# Side-chain changes in a minibinder against WbuC

The target was the bacterial cupin fold metalloprotein WbuC.

Target sequence: MEINDKLLDELQQKAQASERRRAAMDLRNDANEQSQRMLNALEPGTVVPIHRHPTTAETCLLLRGRLDEIFYDDNGNEIARHHFNTANGVYGLQIPAGQWHTIEVFEPSVILEVKAGSYEPSHPEDIK

Starting binder sequence: MADRIYVKDGKVVFEYATKEDLEKALKRFLKLQPDIPDEAKPTSGVSRNEKGEPRYTLPYPNDL

A model of the two together, with the target as the first chain:
Amino acid sequence: MEINDKLLDELQQKAQASERRRAAMDLRNDANEQSQRMLNALEPGTVVPIHRHPTTAETCLLLRGRLDEIFYDDNGNEIARHHFNTANGVYGLQIPAGQWHTIEVFEPSVILEVKAGSYEPSHPEDIK
Amino acid sequence: MADRIYVKDGKVVFEYATKEDLEKALKRFLKLQPDIPDEAKPTSGVSRNEKGEPRYTLPYPNDL
């Protein structure tokens, strides 16, 4: 399966049709795979809470669009802002384990997210 | 369309005034995301507002 413009266009159409203003494509071979990989098409207006992954780092790459990755301290203060825009040579970010973060989407965007381990929903203490 | 969107118990909750609106929203979500892992699916629920009126909820686990 190629990850090409047709695939990304179709995923963005799903995100645009979604009340959540986003759509994911799971790239794992099965639910128990120890390497989480997914595409996320994100529209302006999608709600992403400030959250952390306590034991896993994340690699996030921008394939399309324009968004910010925003880092926070434990008290909810913004401590960094990373402007993702491939036109300016910013293609992605390594997010450390335990780092509080969220996104702000300015244009229809697609990201690739990679994390170690099997998928596990966030615990309430890891979402602000 | 959800009347309210909020974060509770580690989930992004979409809240609807009627059961019919919730059922339409859930059906559409599953149509758009047919391969979503079971752990990422919302489990529909009912809550009460401050007036005691039922509200119908779809709490989505964090998927980012």

All structures and binding effects described here were computed, so they should be read as predictions rather than measurements.

## 1. M1K + Q33L + D63Y

The first variant changed three binder loop residues. M1 had rested against target E19, Q33 had touched target A23 and hydrogen-bonded to the backbone of A24, and D63 had formed salt bridges with target R20 and R22.

Predicted binding was reduced, and the starting design remained the current lead. The binder adopted a different pose, with K1 grazing target E125, the L33 backbone bonding to target R20 and R22, and Y63 lying against target A24 and D26. Losing the salt bridges and the glutamine's hydrogen bond may have outweighed these new contacts.

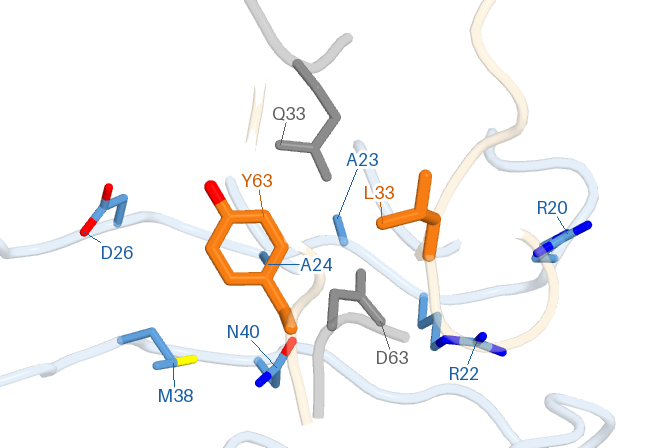
Binder D63Y and Q33L near target R20, R22, A24 and D26, with old side chains in gray, new ones in orange and target residues in blue. The close-ups each come from a single predicted structure, whose polar contacts are dashed; the description keeps to bonds found in a majority of the models.

## 2. Y16A + F29Y + L32Q

Binder Y16 had hydrogen-bonded to target E19. In the binder's first helix, F29 had contacted target R20, and L32 had covered target K14, A17 and S18.

The predicted effect was strongly negative, and the complex could not be modeled reliably. Alanine cannot supply tyrosine's hydrogen bond, and glutamine probably suited the packing site less well than leucine.

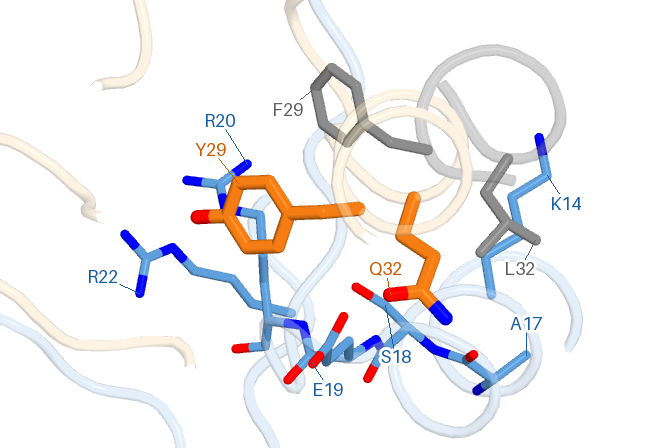
Binder L32Q and F29Y, overlaid on the earlier pose, near target K14, A17, S18 and R20.

## 3. V12W + Y60E

Both mutations fell in binder strands, where V12 had sat against target V47 and P49, and Y60 against target R20.

Predicted binding was much weaker, with no dependable pose. Tryptophan may have been too large for the nonpolar patch, while glutamate, although opposite in charge to arginine, offered it no ring to lie against.

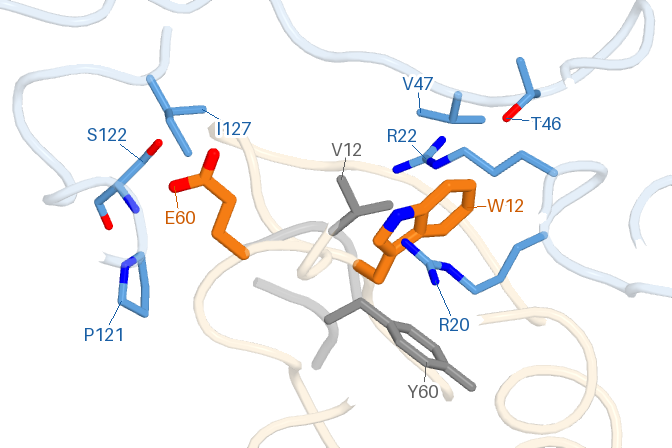
Binder V12W and Y60E, overlaid on the earlier pose, near target R20, R22 and V47.

## 4. A2V + P61M

The backbone of binder A2 had hydrogen-bonded to target E19. P61, in the binder's C-terminal tail, had only brushed target R20, Y119 and P121.

The pair was expected to reduce affinity greatly, and the binder's placement became uncertain. The old contacts did little to explain this, though losing proline's rigidity may have loosened the tail.

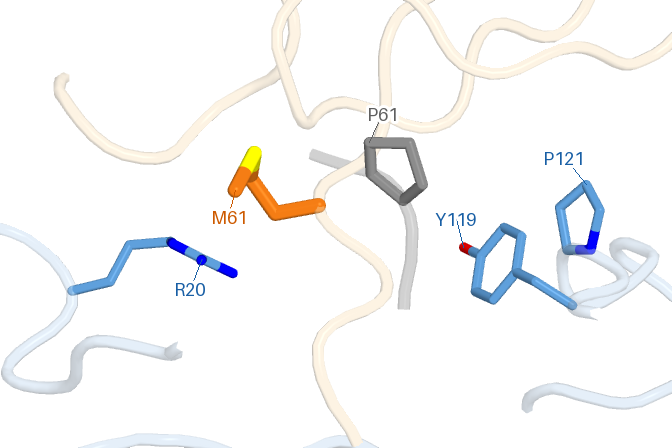
Binder P61M beside target R20, Y119 and P121.

## 5. L32A + E39I + N62Q

Binder L32 had contacted target K14, A17 and S18, and loop residue E39 had met target Y119 and P121. In the tail, N62 had touched target H51 and I127 and hydrogen-bonded to Y119 and S122.

Predicted binding was sharply reduced, and no convincing complex emerged. Shortening the leucine probably cost packing, and glutamine's extra methylene may have displaced the amide at position 62.

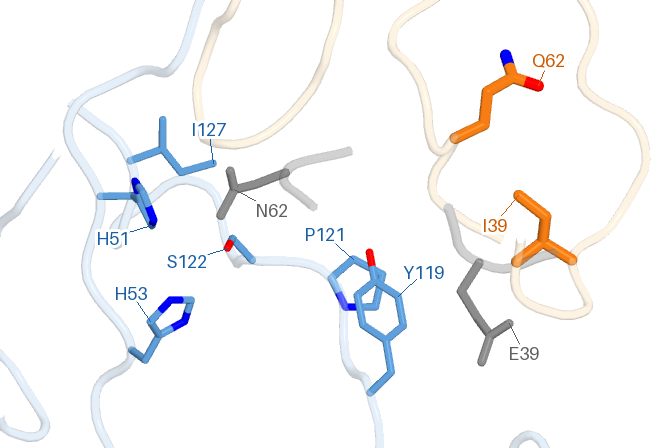
Binder N62Q and E39I, overlaid on the earlier pose, near target H51, Y119, P121 and S122.

## 6. R28M + L32M

Two methionines entered the binder's first helix. There R28 had hydrogen-bonded to the backbone of target A17, while L32 had rested on target K14, A17 and S18.

The variant was predicted to weaken binding. M28 made no lasting contact, and M32 kept only target K14. Methionine cannot replace arginine as a hydrogen-bond donor, and the thinner packing probably added to the loss.

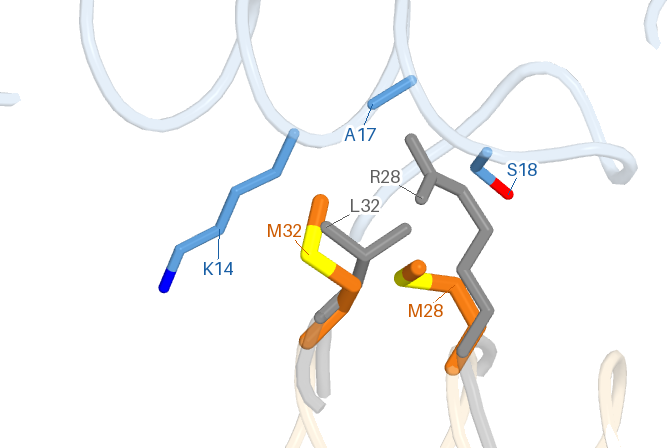
Binder L32M and R28M beside target K14, A17 and S18.

## 7. Y16D + N62S + L64F

Binder Y16 had hydrogen-bonded to target E19, and N62 to target Y119 and S122. The binder's last residue, L64, had nestled among target R22, N40, L42 and V48, its backbone bonding to H51 and H53.

Predicted binding was far weaker, and the pose was unresolved. Aspartate may have repelled target E19, serine may have fallen short of its partner, and phenylalanine may have crowded the leucine's pocket.

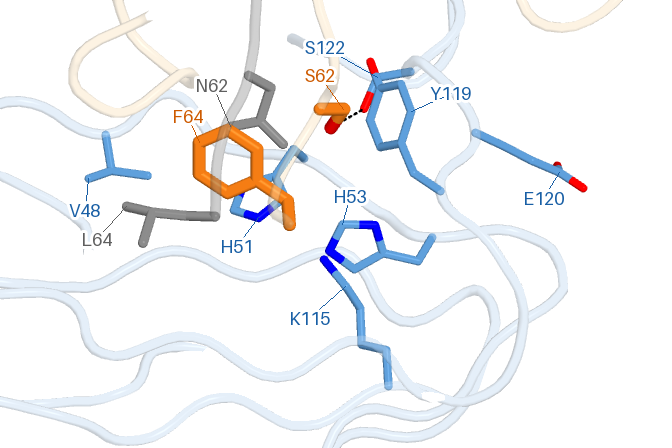
Binder L64F and N62S among target V48, H51, H53, Y119 and S122.

## 8. L32S + P61Y + L64E

Binder L32 had lain against target K14, A17 and S18, P61 had skimmed target R20, Y119 and P121, and L64 had occupied the pocket at target L42 and V48.

A large negative effect was predicted, without a trustworthy pose. Making both leucines polar probably sacrificed hydrophobic packing. The starting design was still the current lead.

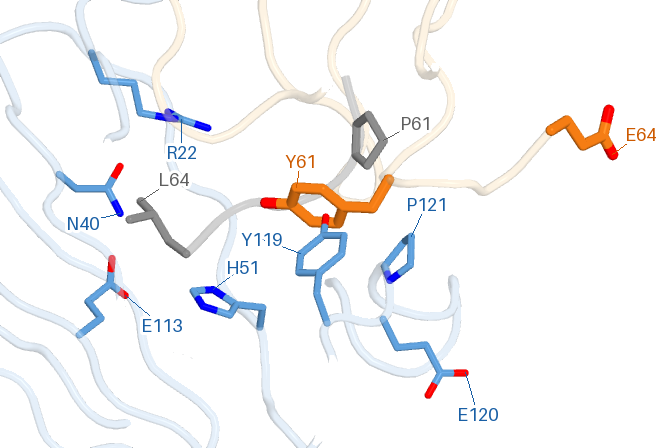
Binder L64E and P61Y, overlaid on the earlier pose, near target R22, H51, E113 and Y119.

## 9. F29H + N49D

Binder F29 had leaned on target R20 from the first helix. N49, in the binder's third strand, had made no persistent contact with the target.

Predicted binding was improved, and both mutations were carried forward in the current lead. H29 only grazed target R20, and D49 still had no steady partner, so the contacts did not explain the gain or show which mutation mattered.

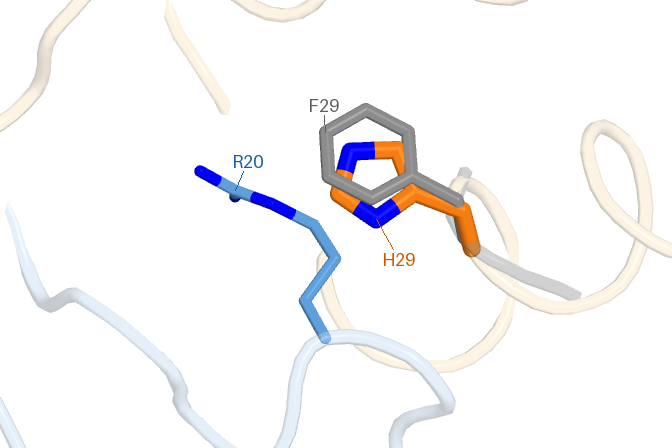
Binder F29H next to target R20.

## 10. G10N + Q33K + L64V

In the binder's loops, G10 had lightly touched target P124 and I127, and Q33 had engaged target A23 and A24. L64 had contacted target N40 and V48, with backbone bonds to H51 and H53.

These changes were predicted to weaken binding severely and left the pose uncertain. Lysine may have been unwelcome near the target's arginines, and valine may have underfilled the pocket.

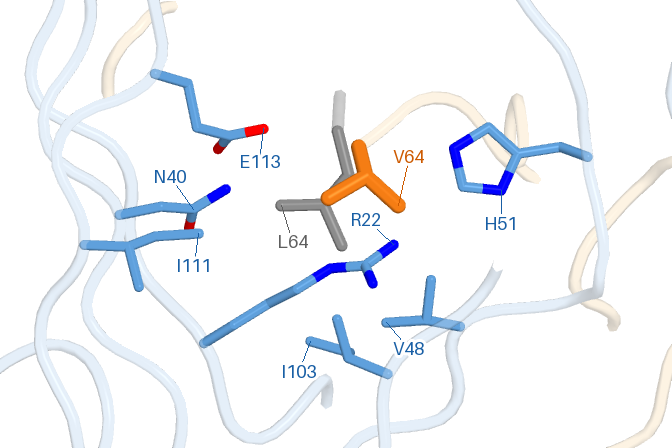
Binder L64V among target N40, V48, H51, I103 and I111.

## 11. A40W + P61H + D63N

Binder loop residue A40 had lacked a steady target contact, and P61 had brushed target R20 and Y119. D63 had formed salt bridges with target R20 and R22 and a backbone hydrogen bond to target N40.

Predicted binding was stronger, and this variant became the current lead. W40 spread across target A24, D26, M38 and Y119. H61 touched target P121 and hydrogen-bonded to Y119 and, through its backbone, to R20. N63 gave up the salt bridges but kept the bond to target N40, touched M38 and bonded to Y119. Elsewhere, binder P37 reached target D26, and binder N62 gained a bond to target R22 while losing its packing against H51.

The large indole and the new polar partners for target Y119 probably fitted this surface better, although no single mutation could be credited.

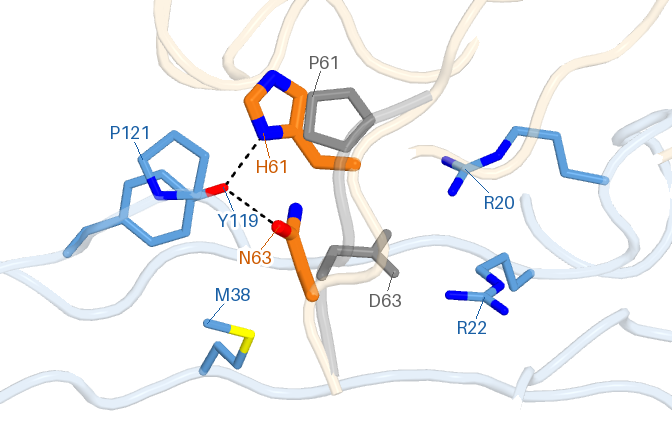
Binder D63N and P61H near target R20, R22, M38, Y119 and P121.

## 12. F14Y + Y16K

On the binder's second strand, F14 had lain against target E19 and R20, and Y16 had both touched and hydrogen-bonded to E19.

Predicted binding was greatly reduced, with no reliable complex. Lysine could in principle pair with glutamate, so the result suggested that aromatic packing mattered more than charge, or that the added hydroxyl at position 14 fitted poorly.

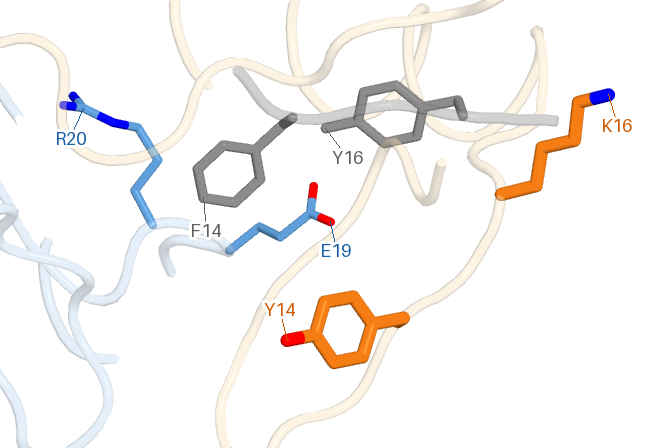
Binder F14Y and Y16K, overlaid on the earlier pose, beside target E19 and R20.

## 13. F14I + L64M

Binder F14 had covered target E19 and R20, while L64 had fitted against target N40, L42 and V48.

The variant was expected to reduce affinity substantially and could not be placed with confidence. Both replacements were hydrophobic, which suggested that shape mattered at one site or both: isoleucine lacks a flat ring, and methionine lacks leucine's branch.

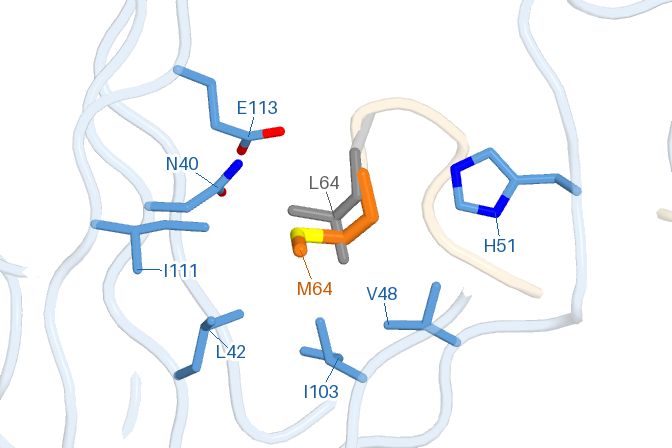
Binder L64M among target N40, L42, V48, I103 and I111.

## 14. A2I + N63S + L64I

The backbone of binder A2 had bonded to target E19. In the tail, N63 had engaged target M38, N40 and Y119, and L64 had touched target N40, L42 and V48.

The predicted effect was markedly negative. I2 touched target E19 without the hydrogen bond, and binder M1 lost its contact there. S63 kept only its backbone bond to target N40. I64 retained the backbone bonds to target H51 and H53 but packed against L42 alone. Anchoring the tail's backbone was apparently insufficient without well-fitted side chains.

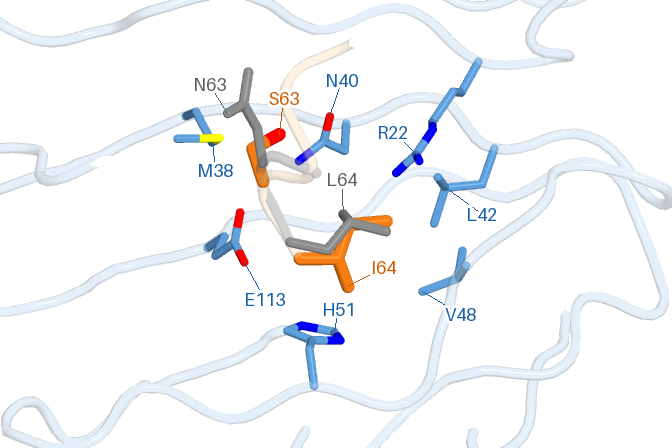
Binder L64I and N63S near target M38, N40, L42, V48 and H51.

## 15. I5A + Q33E

I5, in the binder's first strand, had contacted target V47. Binder Q33 had touched target A23 and bonded to the backbone of A24.

Much weaker binding was predicted. E33 preserved those contacts and added a salt bridge to target R20, but A5 no longer held onto the target, and binder N63 lost its bond to target Y119. The new charge pair seemingly could not repay these losses.

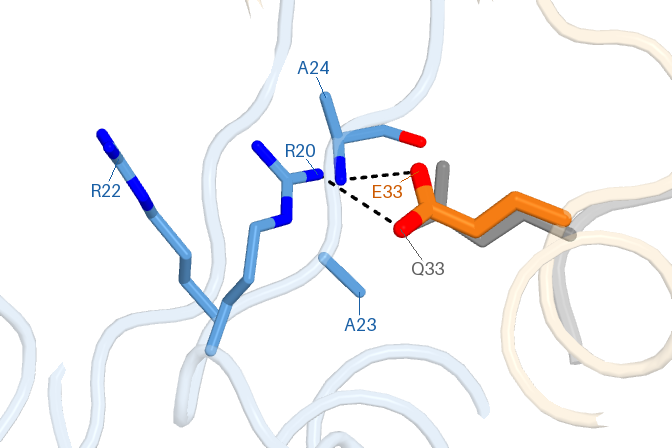
Binder Q33E beside target R20, R22, A23 and A24.

## 16. K11R + F14K + Y60W

Among these binder strand residues, K11 had just reached target I127, F14 had contacted target E19 and R20, and Y60 had also rested against R20.

Predicted binding was heavily reduced, and no pose was well supported. Lysine at position 14 may have replaced aromatic packing with repulsion from the arginine, and the bulkier W60 could have contributed.

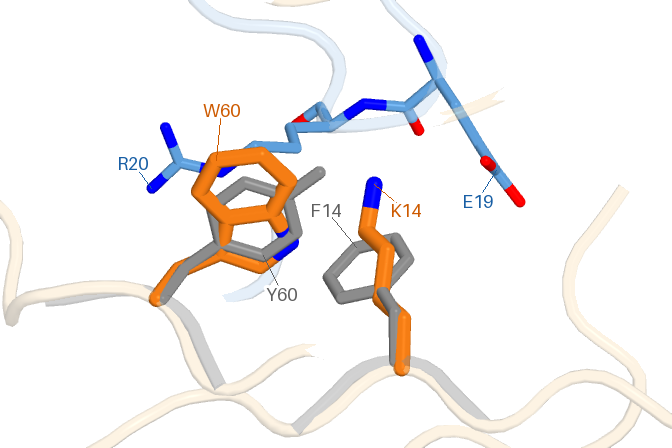
Binder F14K and Y60W, overlaid on the earlier pose, beside target E19 and R20.

## 17. R28Q + W40L

Binder R28 had hydrogen-bonded to the backbone of target A17, and W40 had spanned target A24, D26, M38 and Y119.

The pair was predicted to weaken binding. Q28 kept the hydrogen bond, whereas L40 reached only target Y119. Binder V7 also lost contact with target P49 and I127, and binder H61 lost its backbone bond to target R20. Leucine's smaller surface was the likelier cause, though the lost charge at position 28 could not be excluded.

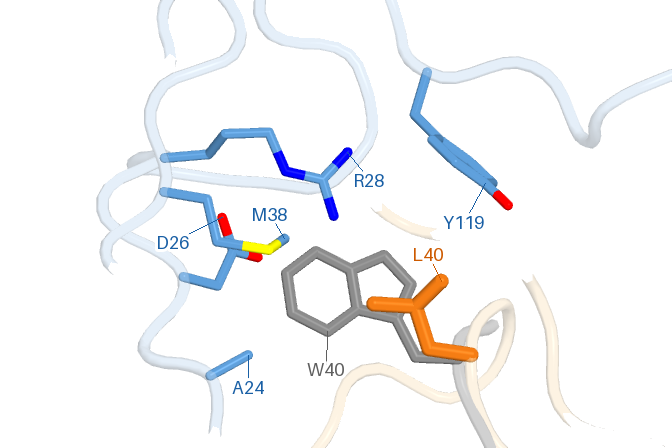
Binder W40L near target A24, D26, M38 and Y119.

## 18. R28V + L32F + Q33D

Binder R28 and Q33 had bonded to the backbones of target A17 and A24, respectively. Between them, L32 had sat against target A17 and S18.

The predicted effect was large and negative, leaving the binding mode unclear. Valine's side chain cannot form hydrogen bonds, aspartate may have been too short to do so here, and phenylalanine may have been too bulky.

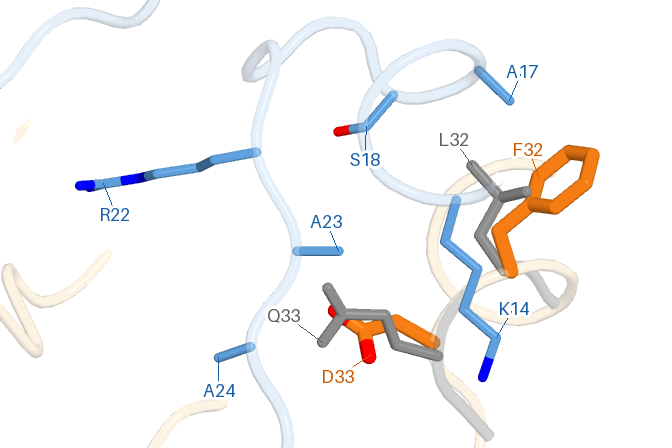
Binder L32F and Q33D near target A17, S18, A23 and A24.

## 19. I5V + L64D

Binder I5 had rested on target V47, and L64 had lodged against target N40, L42 and V48 while its backbone bonded to H51 and H53.

Predicted binding was far weaker, with no credible pose, and the current lead was retained. Putting a short, charged side chain into a partly hydrophobic pocket was probably costlier than trimming the isoleucine.

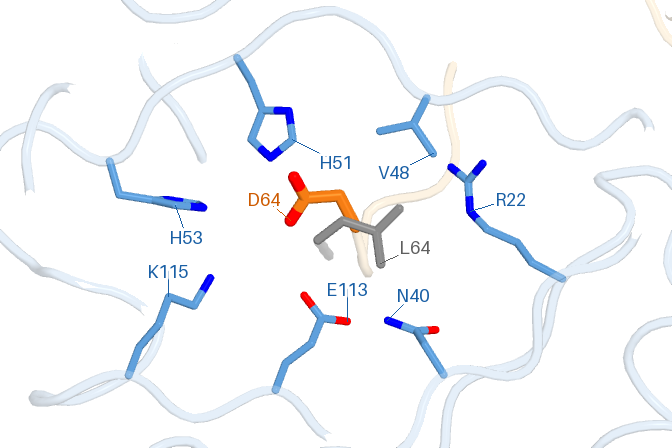
Binder L64D among target N40, V48, H51, H53 and E113.

## The final design and what the predictions favor

The best design was variant 11, which carried F29H + A40W + N49D + P61H + D63N. Its predicted binding was much stronger than that of the starting design, and its interface was modeled with confidence.

Final binder sequence: MADRIYVKDGKVVFEYATKEDLEKALKRHLKLQPDIPDEWKPTSGVSRDEKGEPRYTLPYHNNL

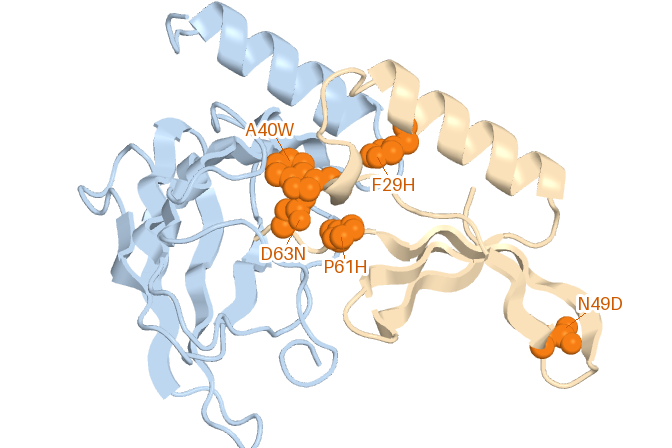
The final complex, with the target in pale blue, the binder in pale orange and side chains that differ from the start as orange spheres.

The predictions favor a tail ending in L64, with its side chain against target N40, L42 and V48 and its backbone bonded to H51 and H53. Every variant replacing it, whether with an aromatic, acidic or other aliphatic residue, had much weaker predicted binding, although each also carried other mutations. Just before it, neutral hydrogen-bonding residues appear to suit the target: binder H61 and N63 engage target Y119, and binder N62 engages target R22 and H51. A broad aromatic at binder position 40 covers the surface around target M38 and Y119.

Around target E19 and R20, the models favor the rings of binder F14, Y16 and Y60. Aliphatic binder residues I5, V7 and V12 cover the patch at target V47 and P49, and binder L32 fits against target A17 and S18. Binder positions 28 and 33 appear to need long polar side chains that reach the target backbone.

Because mutations were always combined, these preferences remain inferences. Taken together, the predictions argue against shrinking or greatly enlarging the fitted aliphatic residues, exchanging aromatic rings for charges, and placing an acidic side chain in the terminal leucine's pocket.